A binder for this site on the stress-response A/B barrel domain-containing protein from Alcaligenaceae has to satisfy two neighbouring surfaces. One is helical and mixes leucine with lysine and glutamines; the other is a strand edge, with exposed backbone groups flanked by polar and hydrophobic side chains. All structures and binding effects described here are predicted by computation, not measured in a laboratory.

Target sequence: MFRHIVMLSFHHPLPPGDHDEIVRMCQTIQNELAGVLELRFVTNSSDRAHSYTHAFVADFVDAAAHDEYQQAPAHLPLKQKISTLARQLIVLDYEA

Starting nanobody (VHH): QVQLQESGGGLVQAGGSLRLSCAVSGSIYSIHDSDWYRQAPGKQRELVASLTSGGSTNYADSVKGRFTITRDNAKNTVYLQMNSLKPEDTAVYYCHALLLINARASIYEFYWGQGTQVTVSS

Computed backbone of the complex, before any changes:
Amino acid sequence: MFRHIVMLSFHHPLPPGDHDEIVRMCQTIQNELAGVLELRFVTNSSDRAHSYTHAFVADFVDAAAHDEYQQAPAHLPLKQKISTLARQLIVLDYEA
Amino acid sequence: QVQLQESGGGLVQAGGSLRLSCAVSGSIYSIHDSDWYRQAPGKQRELVASLTSGGSTNYADSVKGRFTITRDNAKNTVYLQMNSLKPEDTAVYYCHALLLINARASIYEFYWGQGTQVTVSS
Repeated sequence: MFRHIVMLSFHHPLPPGDHDEIVRMCQTIQNELAGVLELRFVTNSSDRAHSYTHAFVADFVDAAAHDEYQQAPAHLPLKQKISTLARQLIVLDYEA
Repeated sequence: QVQLQESGGGLVQAGGSLRLSCAVSGSIYSIHDSDWYRQAPGKQRELVASLTSGGSTNYADSVKGRFTITRDNAKNTVYLQMNSLKPEDTAVYYCHALLLINARASIYEFYWGQGTQVTVSS
């Protein structure tokens, strides 16, 4: 299993409507791509979060499934939405 | 500091071609993802082309088969080859990229260029 975690900072506080849309996009991707075991968009509840208010937490069957996700047309709407809202990402990838 | 600078815009007749360049200046480790957007007067900014780190491309339906996005990693430059141009392609074109700033810390940052005008006359 390959785990992909992306911690995000945003230019502005994320509006609830945008949050809900991102959650729906995650559900669509998980339903459409068999190699995506789980894809969650979560709020960082830590008092040590600094500017990283949210994260994607994703589990893939393997590293190849993660590569397919990154290139998949189904991922593009989520990537586009994040690219217009986010300021900075920190990425943690590992084999579980 | 890190900047994206577009070039290659201008005036061209319908049916003609232009090649846009987006040069990344400053200290970066790599260009991860890159995109071209455009905005015509009175319209919303729209995605034209995208290129992932893995080499996958996607295009708006209105430009498929006419436009090609490429990247030269050695020059830290992204290109948009625009062929068979139509008056409807008239817009300001913006480069947008996700840049790997610190490879050791896995820190990525989004940047926009200032835009370059493309005008297609009939």

Numbering is sequential along each chain and follows no antibody scheme. The starting nanobody, which is the first lead, lays CDR3 along target R87 to V91, while CDR1, CDR2 and a framework residue meet the helical surface. Each trial mutates the current lead and is compared with it.

Trial 1, F110→K, is expected to be a much weaker binder. The phenylalanine rests against target I82, S83, A86 and L89 and pairs its backbone with target R87. The variant cannot be placed reliably, but a charge plausibly suits this largely nonpolar patch poorly.

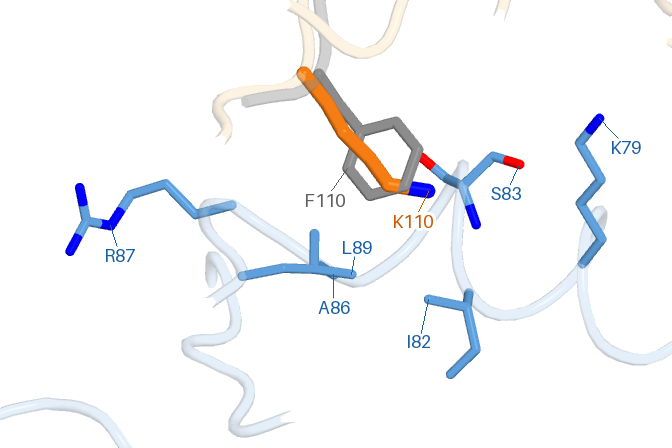
F110→K beside target I82, S83, A86 and L89, with the old side chain gray, the new one orange and target residues blue. In every panel, a dashed line is a polar contact in that particular model; the text follows the consensus of the predictions, so the two can differ.

In trial 2, D33→T + F110→L is strongly disfavored by the calculation. Threonine cannot keep the salt bridge from D33 to target K79, and leucine offers less surface than the F110 ring. Either loss could matter, and no dependable complex emerges.

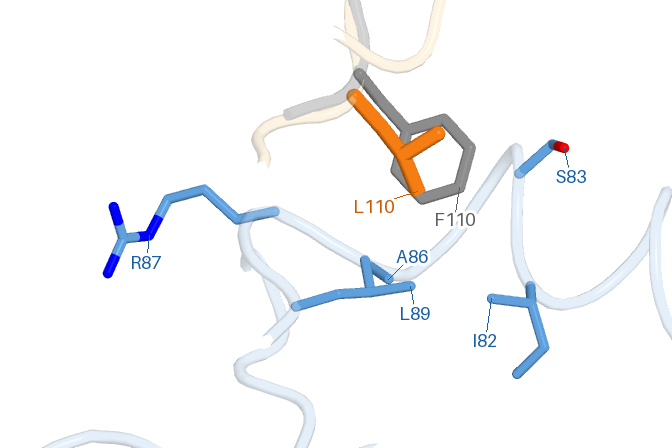
F110→L with target I82, S83, A86 and L89.

Trial 3 makes A105→Y + S106→V and is expected to give a weaker binder. In the lead, A105 only grazes target I90, while S106 shares a backbone hydrogen bond with target V91. Added bulk may disturb this pairing, although the variant's position is uncertain.

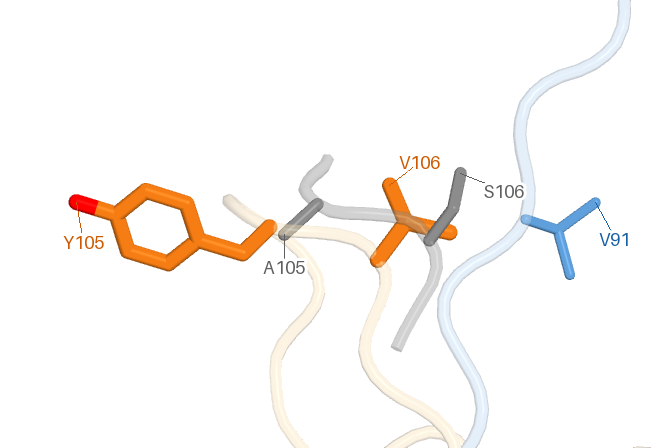
A105→Y + S106→V near target V91.

Trial 4, I107→W + E109→D, is disfavored. Binder I107 lies against target Q88 and I90, and E109 brushes target R87 and Q88. Tryptophan may be too large, but without a reliable structure or separate tests, neither mutation can be blamed.

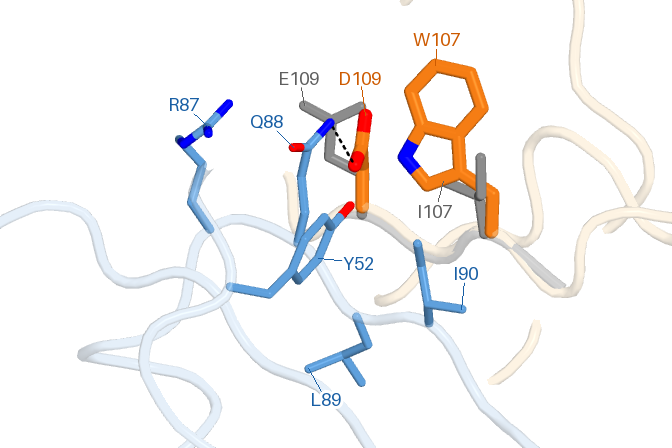
I107→W + E109→D with target R87, Q88 and I90.

With Y108→K, trial 5 is expected to bind more weakly. The tyrosine covers target L89 and V91 while its backbone bonds to that of L89. Lysine probably makes a poorer cover for these hydrophobic side chains, though the model settles on no clear arrangement.

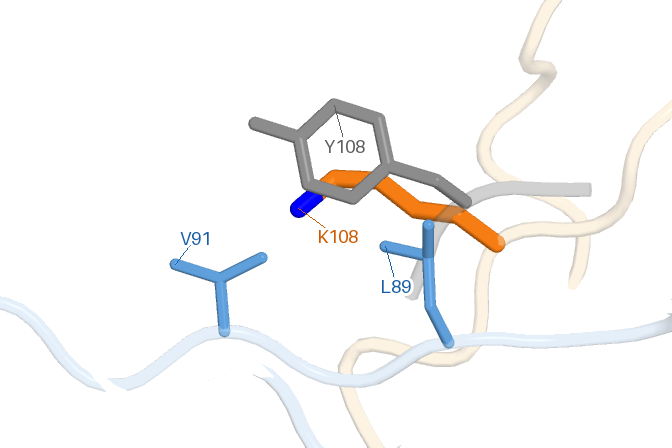
Y108→K next to target L89 and V91.

Trial 6 combines S56→I + E109→R, and the calculation favors it. Binder I56 stays against target Q71 but gives up serine's hydrogen bond. R109 now contacts and hydrogen-bonds to target Q88, despite approaching the like charge of target R87. Arginine's reach, isoleucine's nonpolar surface or both may account for the gain, and both enter the current lead.

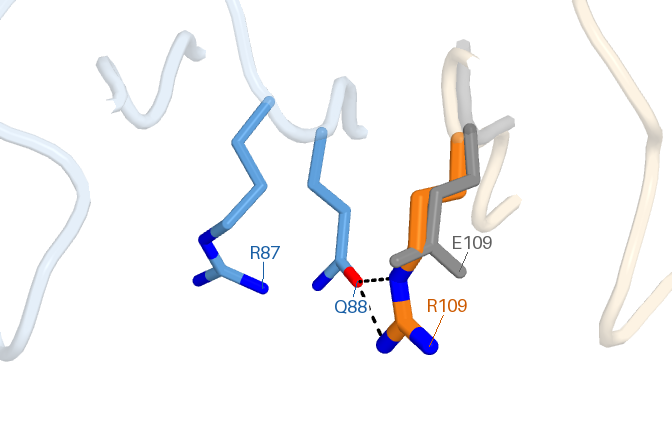
E109→R with target R87 and Q88.

In trial 7, I56→T + R109→E is disfavored. Threonine restores a hydrogen bond to target Q71, and glutamate forms a salt bridge with target R87 while losing the bond to Q88. These attractive-looking polar contacts may be worth little in competition with water. The lead keeps I56 and R109.

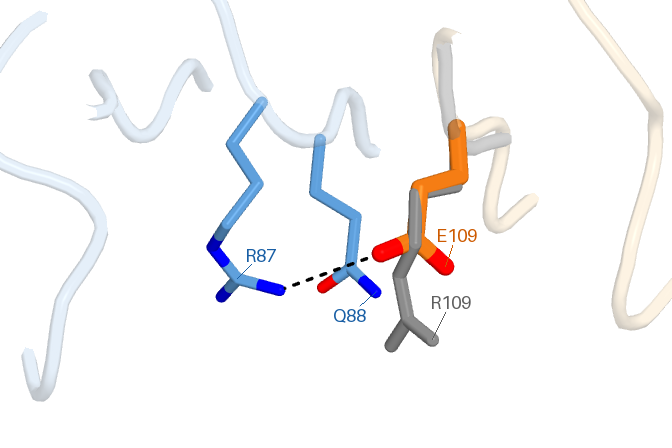
R109→E with target R87 and Q88.

Trial 8, A105→L, leaves predicted binding about the same. Leucine, like alanine, scarcely reaches target I90, so its extra carbons appear to go unused. Alanine stays.

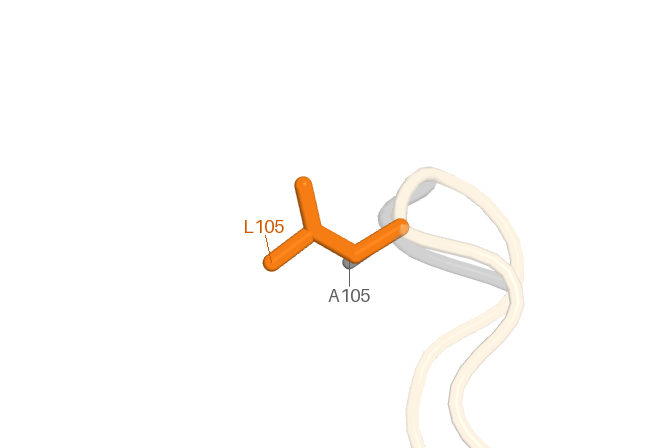
A105→L, with no target residue near enough to draw.

Trial 9 pairs I107→H + F110→K and is expected to be a far weaker binder. It replaces the hydrophobic groups facing target Q88 and I90 and the patch around target A86, and yields no trustworthy complex. Trial 1 suggests that the lysine could suffice for the drop, leaving histidine's effect unknown.

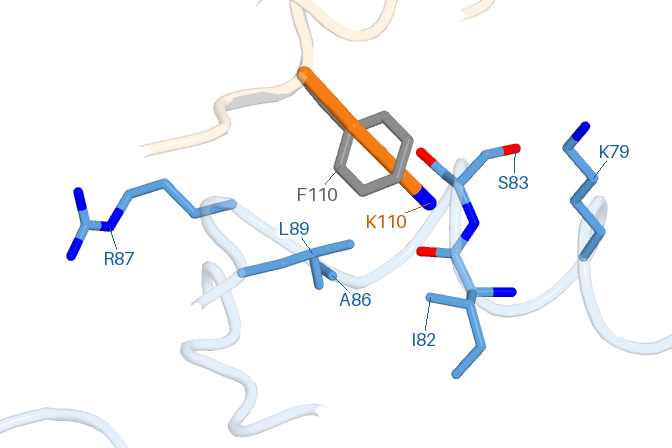
F110→K laid onto the earlier design's pose, with target I82, S83, A86 and L89.

For N58→H in trial 10, the calculation is essentially indifferent. Both side chains lean on target L76. A hydrogen bond appears between binder T52 and target Q71 without evident benefit, and the lead retains N58.

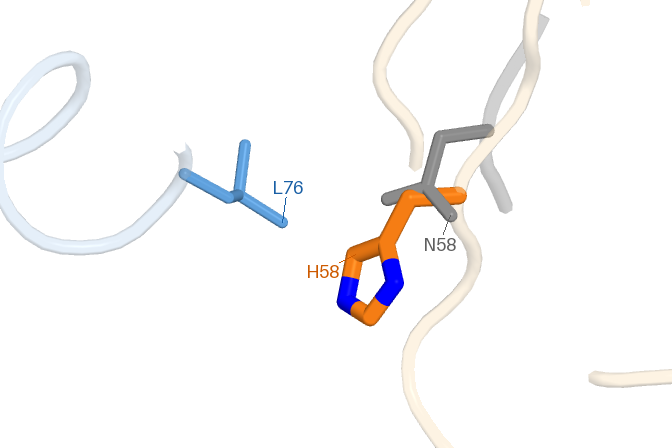
N58→H beside target L76.

Trial 11, T52→Y, is expected to be a stronger binder. Threonine hardly meets target K79, whereas tyrosine lies across target L76 and K79 and hydrogen-bonds to target Q80. The ring probably suits the leucine and the hydrocarbon stem of the lysine, while the hydroxyl offers a partner for glutamine. Y52 joins the current lead.

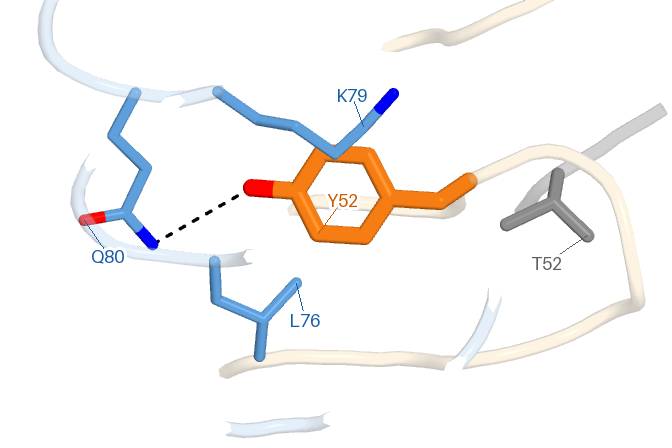
T52→Y with target L76, K79 and Q80.

In trial 12, Y108→W is heavily disfavored. The backbone bond to target L89 survives, but the ring contact moves from target V91, where it sits in this lead, to L89. Binder S106 also loses its packing and backbone pairing with V91, making a different hydrogen bond to that backbone. The larger ring seems to unsettle the end of the paired strand.

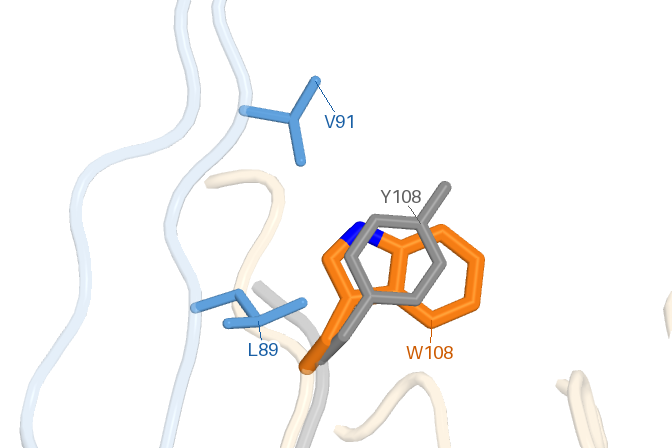
Y108→W next to target L89 and V91.

Trial 13 introduces L98→K + S106→L, and a much weaker binder is expected. Binder position 98 nearly loses touch with target L89, and position 106 gives up its backbone bond and close fit to target V91. The bond from binder Y52 to target Q80 also goes. New contacts from Y108 to target L89 and W112 to target T84 apparently cannot compensate.

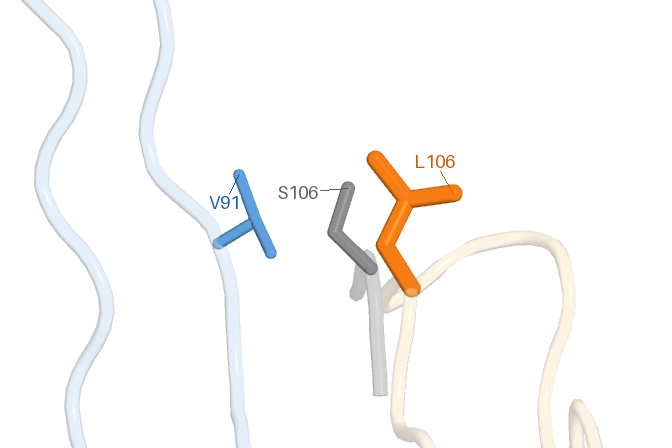
S106→L near target V91.

Trial 14, H96→Q + A105→F, is disfavored by the calculation. Glutamine keeps the contact with target S83 and adds a bond to its backbone, while F105 only skims target I90. Binder Y37 and F110 gain contacts with target S83 and I82, respectively, but binder Y52 loses its bond to target Q80. That loss may contribute, though the contacts do not clearly explain the result.

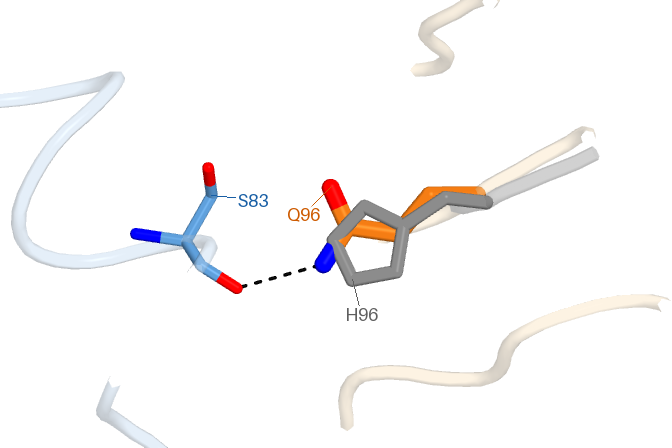
H96→Q beside target S83.

With I56→M + I107→F, trial 15 is expected to give a stronger binder. Methionine reaches target L76 as well as Q71, and phenylalanine presents a broader face to target Q88 and I90. Binder Y108 regains contact with target L89 as L98 and F110 lose it. Better nonpolar coverage from either mutation could explain the gain, and both pass into the current lead.

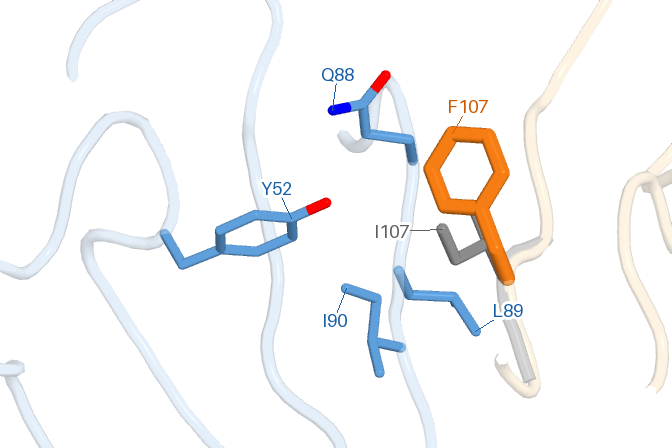
I107→F with the target's Y52, Q88, L89 and I90.

In trial 16, the binder mutations Y52→S + F107→I are strongly disfavored. Serine bonds to target Q71 but abandons tyrosine's contacts with target L76, K79 and Q80. Isoleucine still meets target Q88 and I90, and packing on target L89 passes back from binder Y108 to L98 and F110. Trial 11 points to the missing tyrosine as a likely cause, though the two effects are not separated.

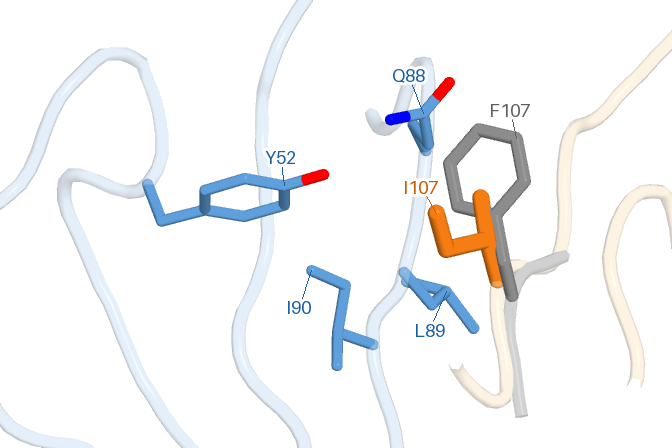
F107→I with the target's Y52, Q88, L89 and I90.

Trial 17, M56→L, makes no appreciable difference to predicted binding. Leucine keeps the contact with target L76 and drops the one with Q71, suggesting that the latter is dispensable here. The lead keeps methionine.

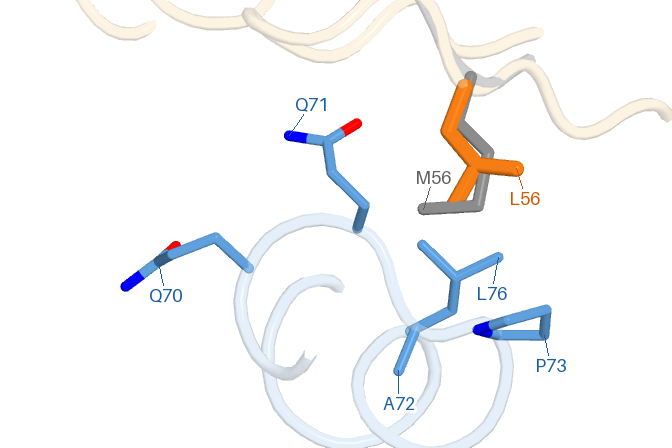
M56→L among target Q70, Q71, P73 and L76.

The best design overall comes from trial 15. It carries T52→Y + S56→M + I107→F + E109→R and is expected to be a much stronger binder than the start, with a confidently modelled interface.

Final sequence: QVQLQESGGGLVQAGGSLRLSCAVSGSIYSIHDSDWYRQAPGKQRELVASLYSGGMTNYADSVKGRFTITRDNAKNTVYLQMNSLKPEDTAVYYCHALLLINARASFYRFYWGQGTQVTVSS

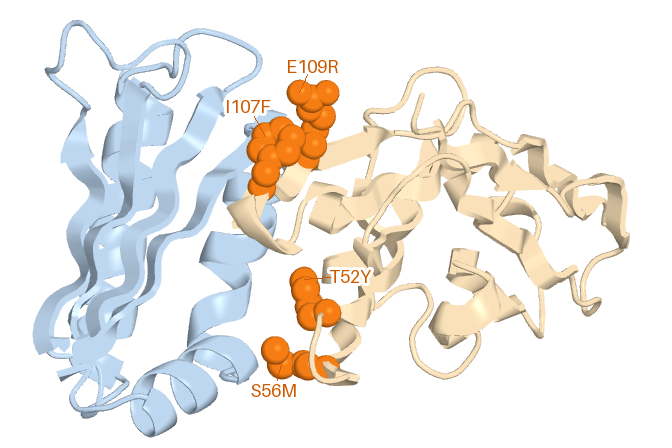
The final complex, with the target pale blue, the binder pale orange and side chains that differ from the start as orange spheres.

Along the strand edge, the predictions favor a CDR3 whose backbone at 106, 108 and 110 pairs with target V91, L89 and R87, respectively. The preferred side chains are a small serine at 106, tyrosine at 108 and phenylalanine at 110. Binder F107 and R109 suit the stretch around target Q88, although each arrives together with a mutation at 56.

On the helical surface, the predictions favor tyrosine at binder 52, spanning target L76, K79 and Q80, and a hydrophobic methionine or leucine at 56 against target L76. Binder D33, salt-bridged to target K79, is best kept along with H96 and L98, though these are only changed in paired mutations. Leucine at 105 and histidine at 58 offer no predicted gain.

The calculations argue against lysine at binder 108 or 110, tryptophan at 108 and, less certainly, extra bulk at 106. They also caution against trading nonpolar contact for an extra hydrogen bond or salt bridge, since several disfavored variants gain one.